The target is a bacterial MmcQ-like protein.

Target sequence: MDMKYAREYLLAKPEAKEDFPFGPDVIVFKVKSKMFALLSSPGGKNTDKRPQMNLKCDPLEATQLRDVFDDVVAGYHMNKKHWNTLYLSDSQYGCDIPQGEVERQIDNSYGLVLRGMTKAERRSLEIVYSSEQLYCGDAKK

Starting nanobody, numbered sequentially along the chain: DVQLVESGGGLVQPGGSLRLSCAASESISRFDLLAWYRQGPGEQRELVAVIHDEMPPKYADSVKGRFTISRDNAKNMVYLLMSNLRPEDTAVYYCNRDTNAPWGQGTQVTVSS

Computed backbone of the complex, before any changes:
């Protein structure tokens, strides 16, 4: 998955919004003022960095994903127990993470953030959007 | 919408210190990311510092080691402690939770001998 497709997928999540608190090279994705993803362009403050996405992940699953995929590592600027960094494809580098797996990890990050909201904030989404729209990457109830 | 009101600016000599405050109209615990920005005379608004629940604070290179961002959720306050101030730090300072959100009036900091 490349950075453009990842951005489009992230923005397709219900009420997803972009913000640029760190300048144009880092895109922060929020739902109800809570961050659920970051996208970082190469060449900003990190001259040899590949395109990156930071996603929230359950701590046990985060460790398992790092063991399975070379392109999934501990979150750089984030709490390493709850965040992973995914390296994305560009014109110079491929990505060994299948597109469907990247999408699943995005869906799970979004769902984890929703579950961490207050009941009132979460309900404001649940009355507008279906459970599948909000939690599709997480089959659990 | 949540209002953020900046205060604590003033006139200070080079090498001096100030603490800026940002008071929120609602609980700031609902925002995991909060930031300070500044706009100097004839300049574009620039990032100064960012605080987030799950990462270390980040600072613009020009203020690293001199400025400290913090938050007090119980008091609904965000702070910017500025030390070793320089004339280049002269600006209107703003806090915000989102660059697409409305900006407050800001607070003027003037560093002059």

All structures and binding effects here were computed rather than measured.

## Design 1: positions 31 and 56

For the Phe31→Trp/Pro56→Ser variant, the predicted strength of binding grew. In CDR1, Phe31 had packed against target Ser33, whereas tryptophan only grazed Ser33 and Lys34. Position 56 in CDR2 brushed target His77 both before and after, but binder Lys58 gained a hydrogen bond to that histidine. Neither mutation could be credited alone, and both were carried forward.

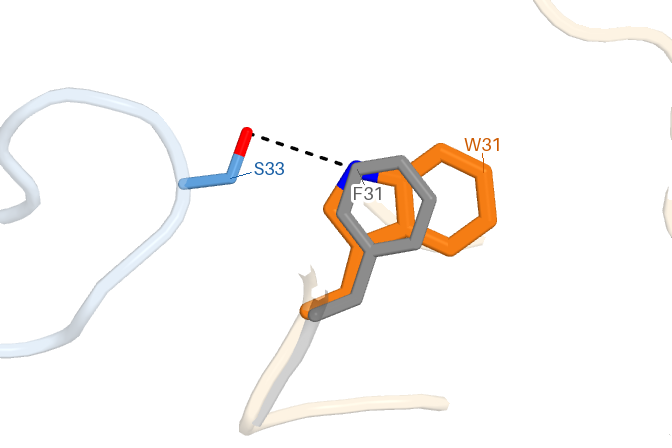
Phe31→Trp beside target Ser33, with the old side chain gray, the new one orange and target residues blue. Here and below, any dashes link polar atoms that lie close in one sampled model; the text follows the consensus of the predictions, so the two can differ.

## Design 2: positions 55 and 98

With Met55→Leu/Asp98→Lys, the binder was predicted to bind far less tightly, and no reliable complex emerged. Met55 had rested on target Phe22 and Met78, where branched leucine may fit poorly. Asp98 in CDR3 lay near target Asp19 but formed a salt bridge with target Lys30, which lysine would repel. Either change could have been responsible.

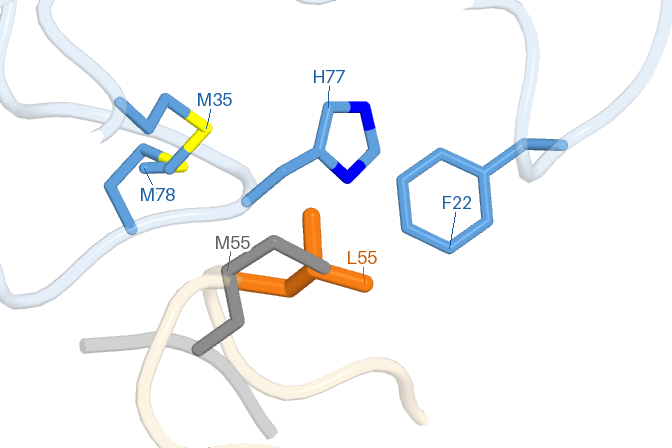
Met55→Leu with target Phe22, Met35, His77 and Met78.

## Design 3: position 54

The computed verdict on Glu54→Asp was much weaker binding, with no dependable pose. This CDR2 glutamate had made a salt bridge to target Lys56, a backbone hydrogen bond to Asn79 and a hydrogen bond to Trp83, while packing on the latter two. Aspartate keeps the charge but is one carbon shorter, so reach probably mattered.

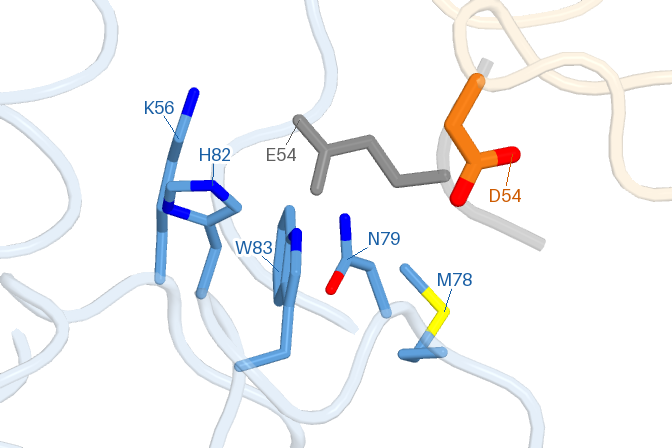
Glu54→Asp laid onto the earlier pose, near target Lys56, Asn79 and Trp83.

## Design 4: positions 50 and 97

For the Val50→Ile/Arg97→Gln variant, predicted binding stayed about the same. Isoleucine extended the CDR2 contact from target Phe22 to Pro21, while binder Leu47 lost its hold on that proline. Glutamine kept the hydrogen bond from position 97 to target Lys30, as suits a bond made through the backbone. The running best did not change.

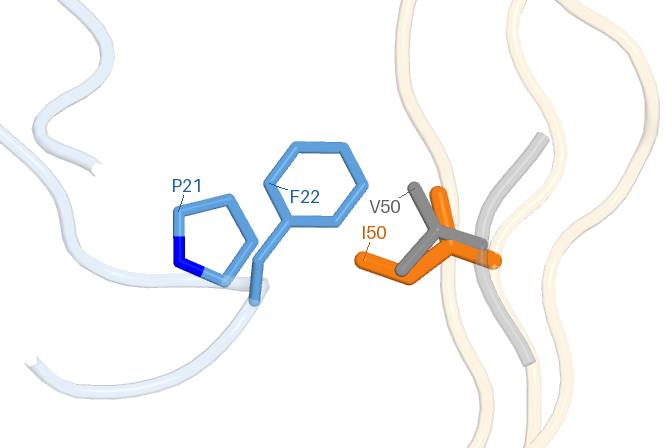
Val50→Ile against target Pro21 and Phe22.

## Design 5: position 31

With Trp31→Tyr, the binder appeared to bind less tightly in the model. Tyrosine packed on target Lys34, Lys56 and Gly116, and binder Asp32 gained bonds to target Ser33 and Lys34. However, binder Ser29 and Arg30 lost their backbone hydrogen bonds to Lys34, and Asp32 lost its bond to the target's Met35 backbone. Those losses may have outweighed the gains, and tryptophan stayed.

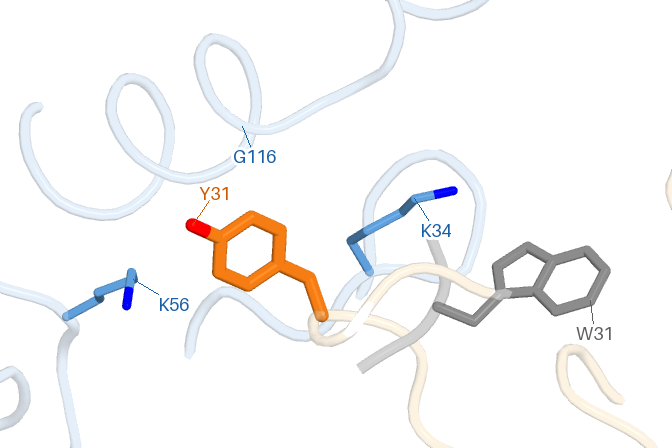
Trp31→Tyr near target Lys34, Lys56 and Gly116, with the old binder laid onto the new pose.

## Design 6: position 97

Arg97→Glu greatly worsened predicted binding and left no convincing pose. Arginine's backbone bond to target Lys30 had survived with glutamine, so losing the positive charge seemed an unlikely cause. The added negative charge, next to binder Asp98 and not far from target Asp19, was more plausible.

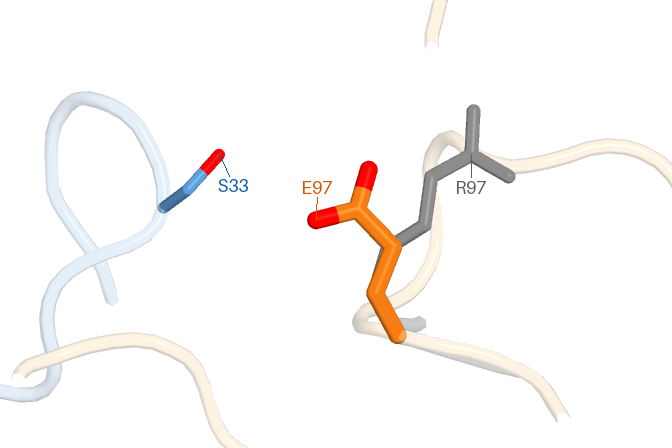
Arg97→Glu laid onto the earlier pose, beside target Ser33.

## Design 7: position 58

For the Lys58→Tyr variant, the modelled strength of binding rose. Lysine had packed on target Phe22 and His77 and hydrogen-bonded to the latter. Tyrosine kept Phe22 but exchanged His77 for packing and a hydrogen bond with target Lys45. An aromatic ring probably suited Phe22 better, and removing a positive charge near Lys45 may have helped. This became the running best.

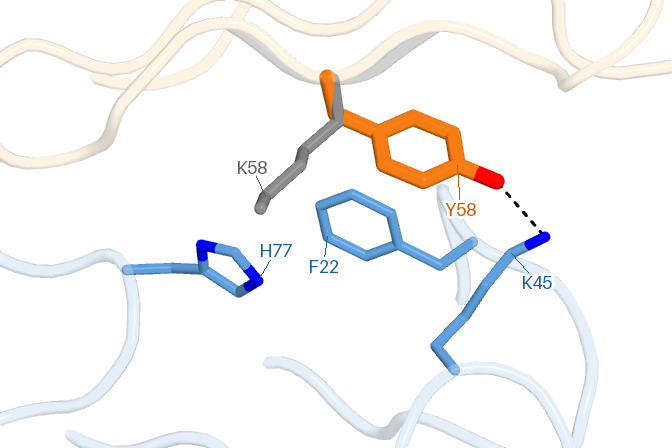
Lys58→Tyr among target Phe22, Lys45 and His77.

## Design 8: positions 58 and 98

With Tyr58→Phe/Asp98→Pro, the binder was expected to bind much less tightly, and it could not be placed reliably. Phenylalanine lacks the hydroxyl available to bond with target Lys45. Proline removes the charge that paired with target Lys30 and constrains the CDR3 backbone. The two effects could not be separated.

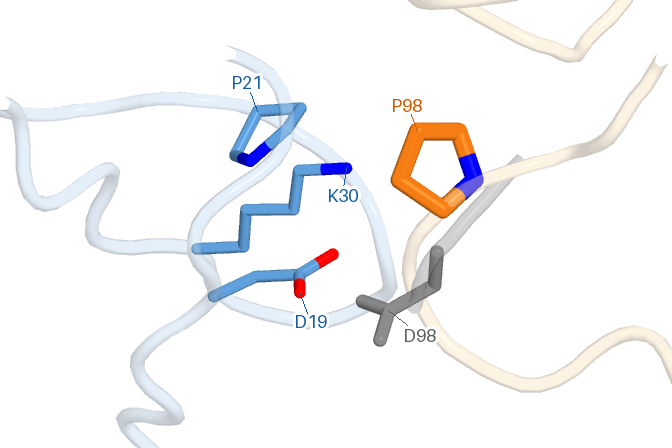
Asp98→Pro near target Asp19, Pro21 and Lys30.

## Design 9: positions 54 and 98

The computed verdict on Glu54→Leu/Asp98→Pro was far weaker binding, again without a credible complex. Leucine could neither pair with target Lys56 nor accept a side-chain hydrogen bond from Trp83. That fitted the aspartate result, although proline also removed the salt bridge to target Lys30, so the blame remained uncertain.

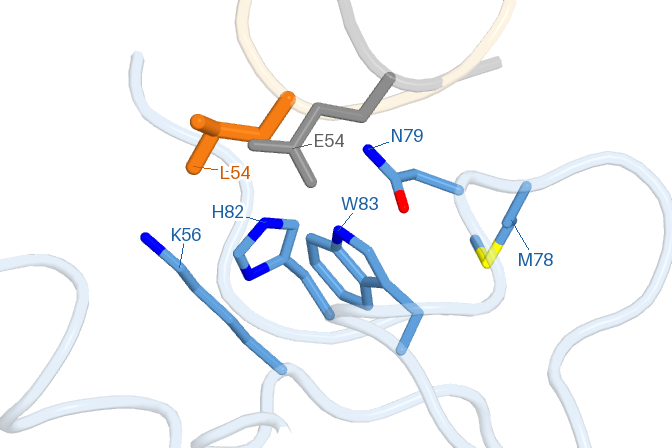
Glu54→Leu near target Lys56, Asn79 and Trp83.

## Design 10: position 31

For the Trp31→Tyr variant, now made alongside Tyr58, predicted binding strengthened. Where tryptophan had made only glancing contact, tyrosine packed on target Lys34 and Gly116 and formed a backbone-to-backbone hydrogen bond with Met35. Binder Ser29 and Arg30 again lost their backbone bonds to Lys34, and Asp32 gained a bond to target Ser33.

The Met35 bond, absent in design 5, may explain the reversal, though the contacts did not show how Tyr58 could have enabled it. Tyr31 joined the running best.

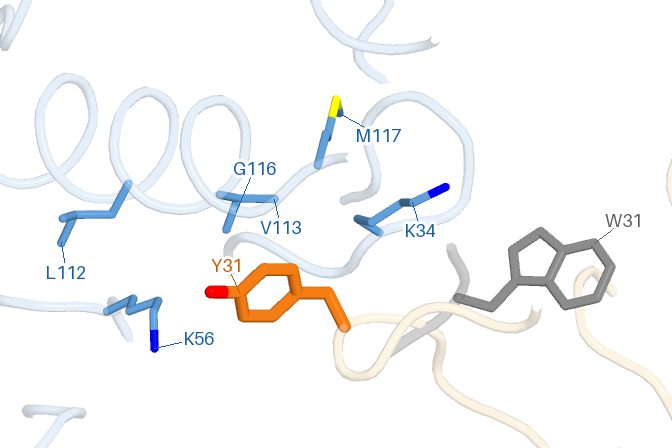
Trp31→Tyr near target Lys34, Val113, Gly116 and Met117, with the old binder laid onto the new pose.

## Design 11: position 33

With Leu33→Thr, the binder appeared to bind far less tightly in the model. This CDR1 leucine had packed into a hydrophobic patch formed by target Pro21, Phe22, Val28 and Met35. Smaller, polar threonine only skimmed target Lys30, Ser33 and Met35, probably leaving the patch underfilled. Binder Tyr31 and Tyr37 also lost their hydrogen bonds to the target backbone.

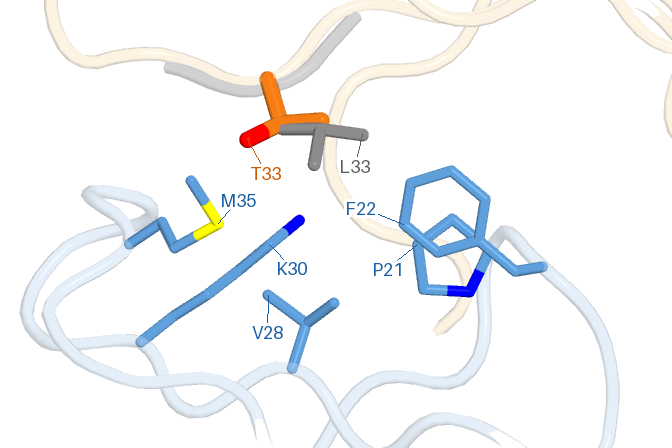
Leu33→Thr with target Pro21, Phe22, Val28, Lys30 and Met35.

## Design 12: position 29

Ser29→Thr worsened predicted binding. Both residues packed on target Lys34, and binder Asp32 even gained packing and a salt bridge with that lysine. The contacts did not explain the decline, and serine was kept.

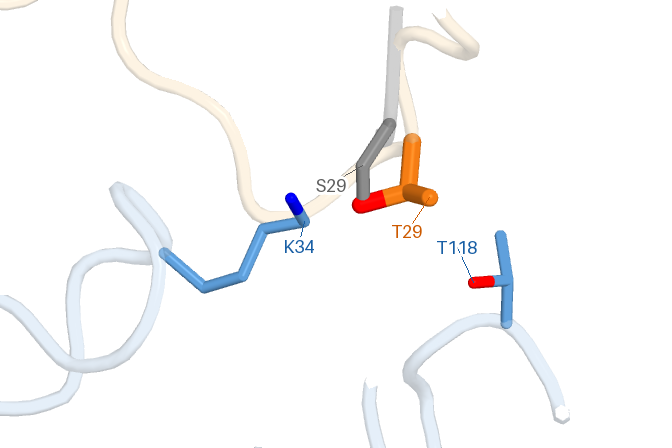
Ser29→Thr beside target Lys34 and Thr118.

## Design 13: position 56

For the Ser56→Thr variant, the predicted strength of binding held roughly steady. By now binder Ser56 made a backbone-to-backbone hydrogen bond with target His77, and threonine preserved it. The extra methyl group seemed to matter little, and the running best stood.

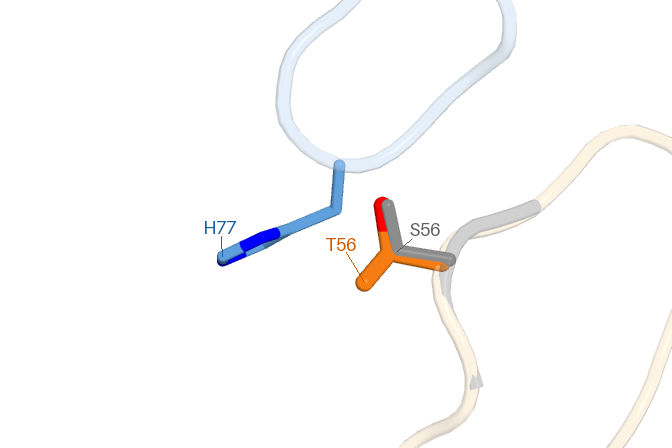
Ser56→Thr beside target His77.

## Design 14: positions 56 and 98

With Ser56→Gly/Asp98→Glu, the binder was predicted to bind less tightly. Glycine lost the backbone bond to target His77, perhaps through added flexibility. Asp98 had by then retained only its unfavorable closeness to target Asp19, and glutamate instead packed on and hydrogen-bonded to target Ser33. Binder Asp32 lost its own bond to that serine, and binder Asn100 lost its bond to target Glu18. Neither mutation could be singled out.

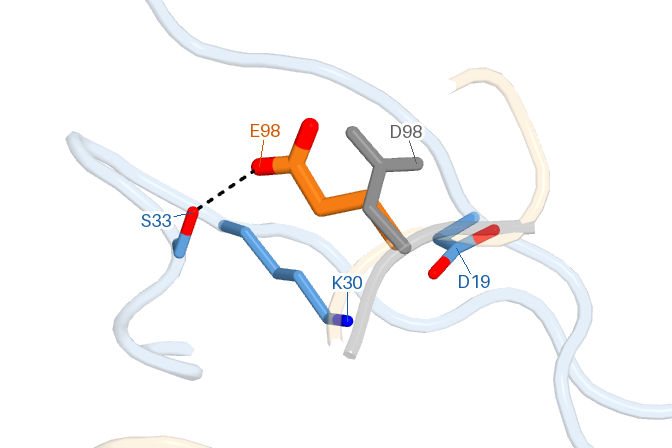
Asp98→Glu near target Asp19, Lys30 and Ser33.

## Design 15: position 99

The computed verdict on Thr99→Asn was much weaker binding. In CDR3, Thr99 had packed on target Asp19 and hydrogen-bonded to it through both backbone and side chain. Asparagine kept the packing and the backbone bond but lost the other. The threonine hydroxyl was probably well placed for the carboxylate in a way the longer amide could not match.

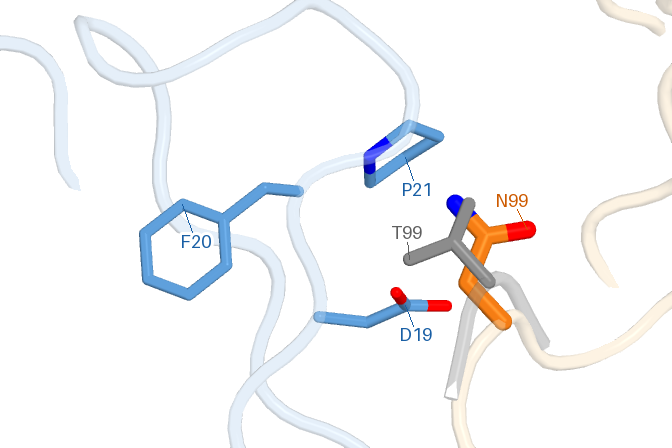
Thr99→Asn with target Asp19, Phe20 and Pro21.

## Design 16: position 52

For the His52→Tyr variant, predicted binding fell sharply. This CDR2 histidine had packed on target Met35, and tyrosine reached Met78 and Trp83 as well. Binder Glu54 gained contacts with target His82, while binder Leu33 lost contact with target Val28. The larger ring may have crowded the site and displaced its neighbors.

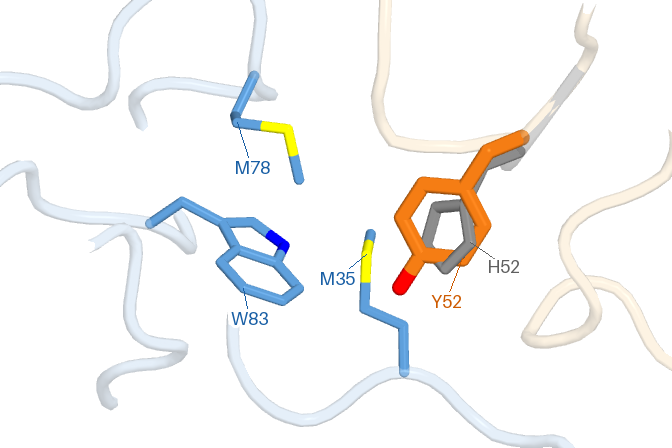
His52→Tyr among target Met35, Met78 and Trp83.

## What the predictions favor

Design 10 was the best overall, carrying Phe31→Tyr/Pro56→Ser/Lys58→Tyr. It had a confidently modelled interface and was predicted to bind far better than the starting nanobody.

Final sequence: DVQLVESGGGLVQPGGSLRLSCAASESISRYDLLAWYRQGPGEQRELVAVIHDEMSPYYADSVKGRFTISRDNAKNMVYLLMSNLRPEDTAVYYCNRDTNAPWGQGTQVTVSS

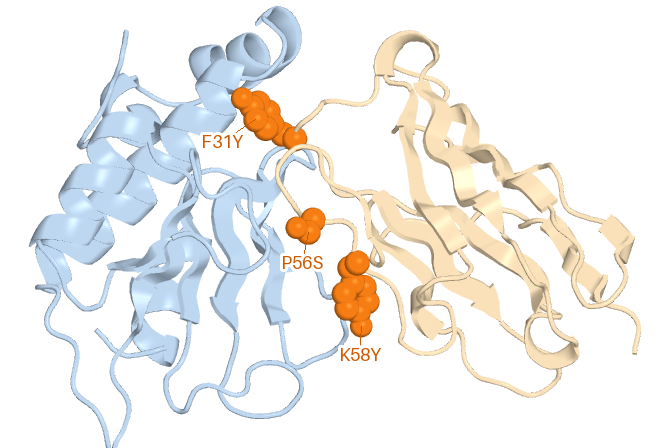
The final complex, with the target pale blue, the binder pale orange and side chains that differ from the start as orange spheres.

The predictions favor a binder that covers the hydrophobic surface around target Phe22 and Met35. Binder Leu33 supplied well-fitting nonpolar bulk, supported by Leu47, Val50, Met55 and a compact His52. Tyrosine was preferred to lysine at binder position 58, where it kept its Phe22 packing in the final model, though not its bond to Lys45. Alongside Tyr58, tyrosine was also favored at position 31, against target Lys34 and Gly116.

The polar contacts appear to need precise geometry: a full-length glutamate at binder position 54 for target Lys56 and Trp83, and threonine at 99 for target Asp19. Serine or threonine served at binder position 56, whose backbone bonded to target His77.

The models argue against a small polar residue at binder position 33, a larger ring at 52, a shorter acid at 54, a negative charge at 97, asparagine at 99 and threonine at 29. Every design that replaced Asp98 also fared worse, but each carried a second mutation, so that position remains unresolved.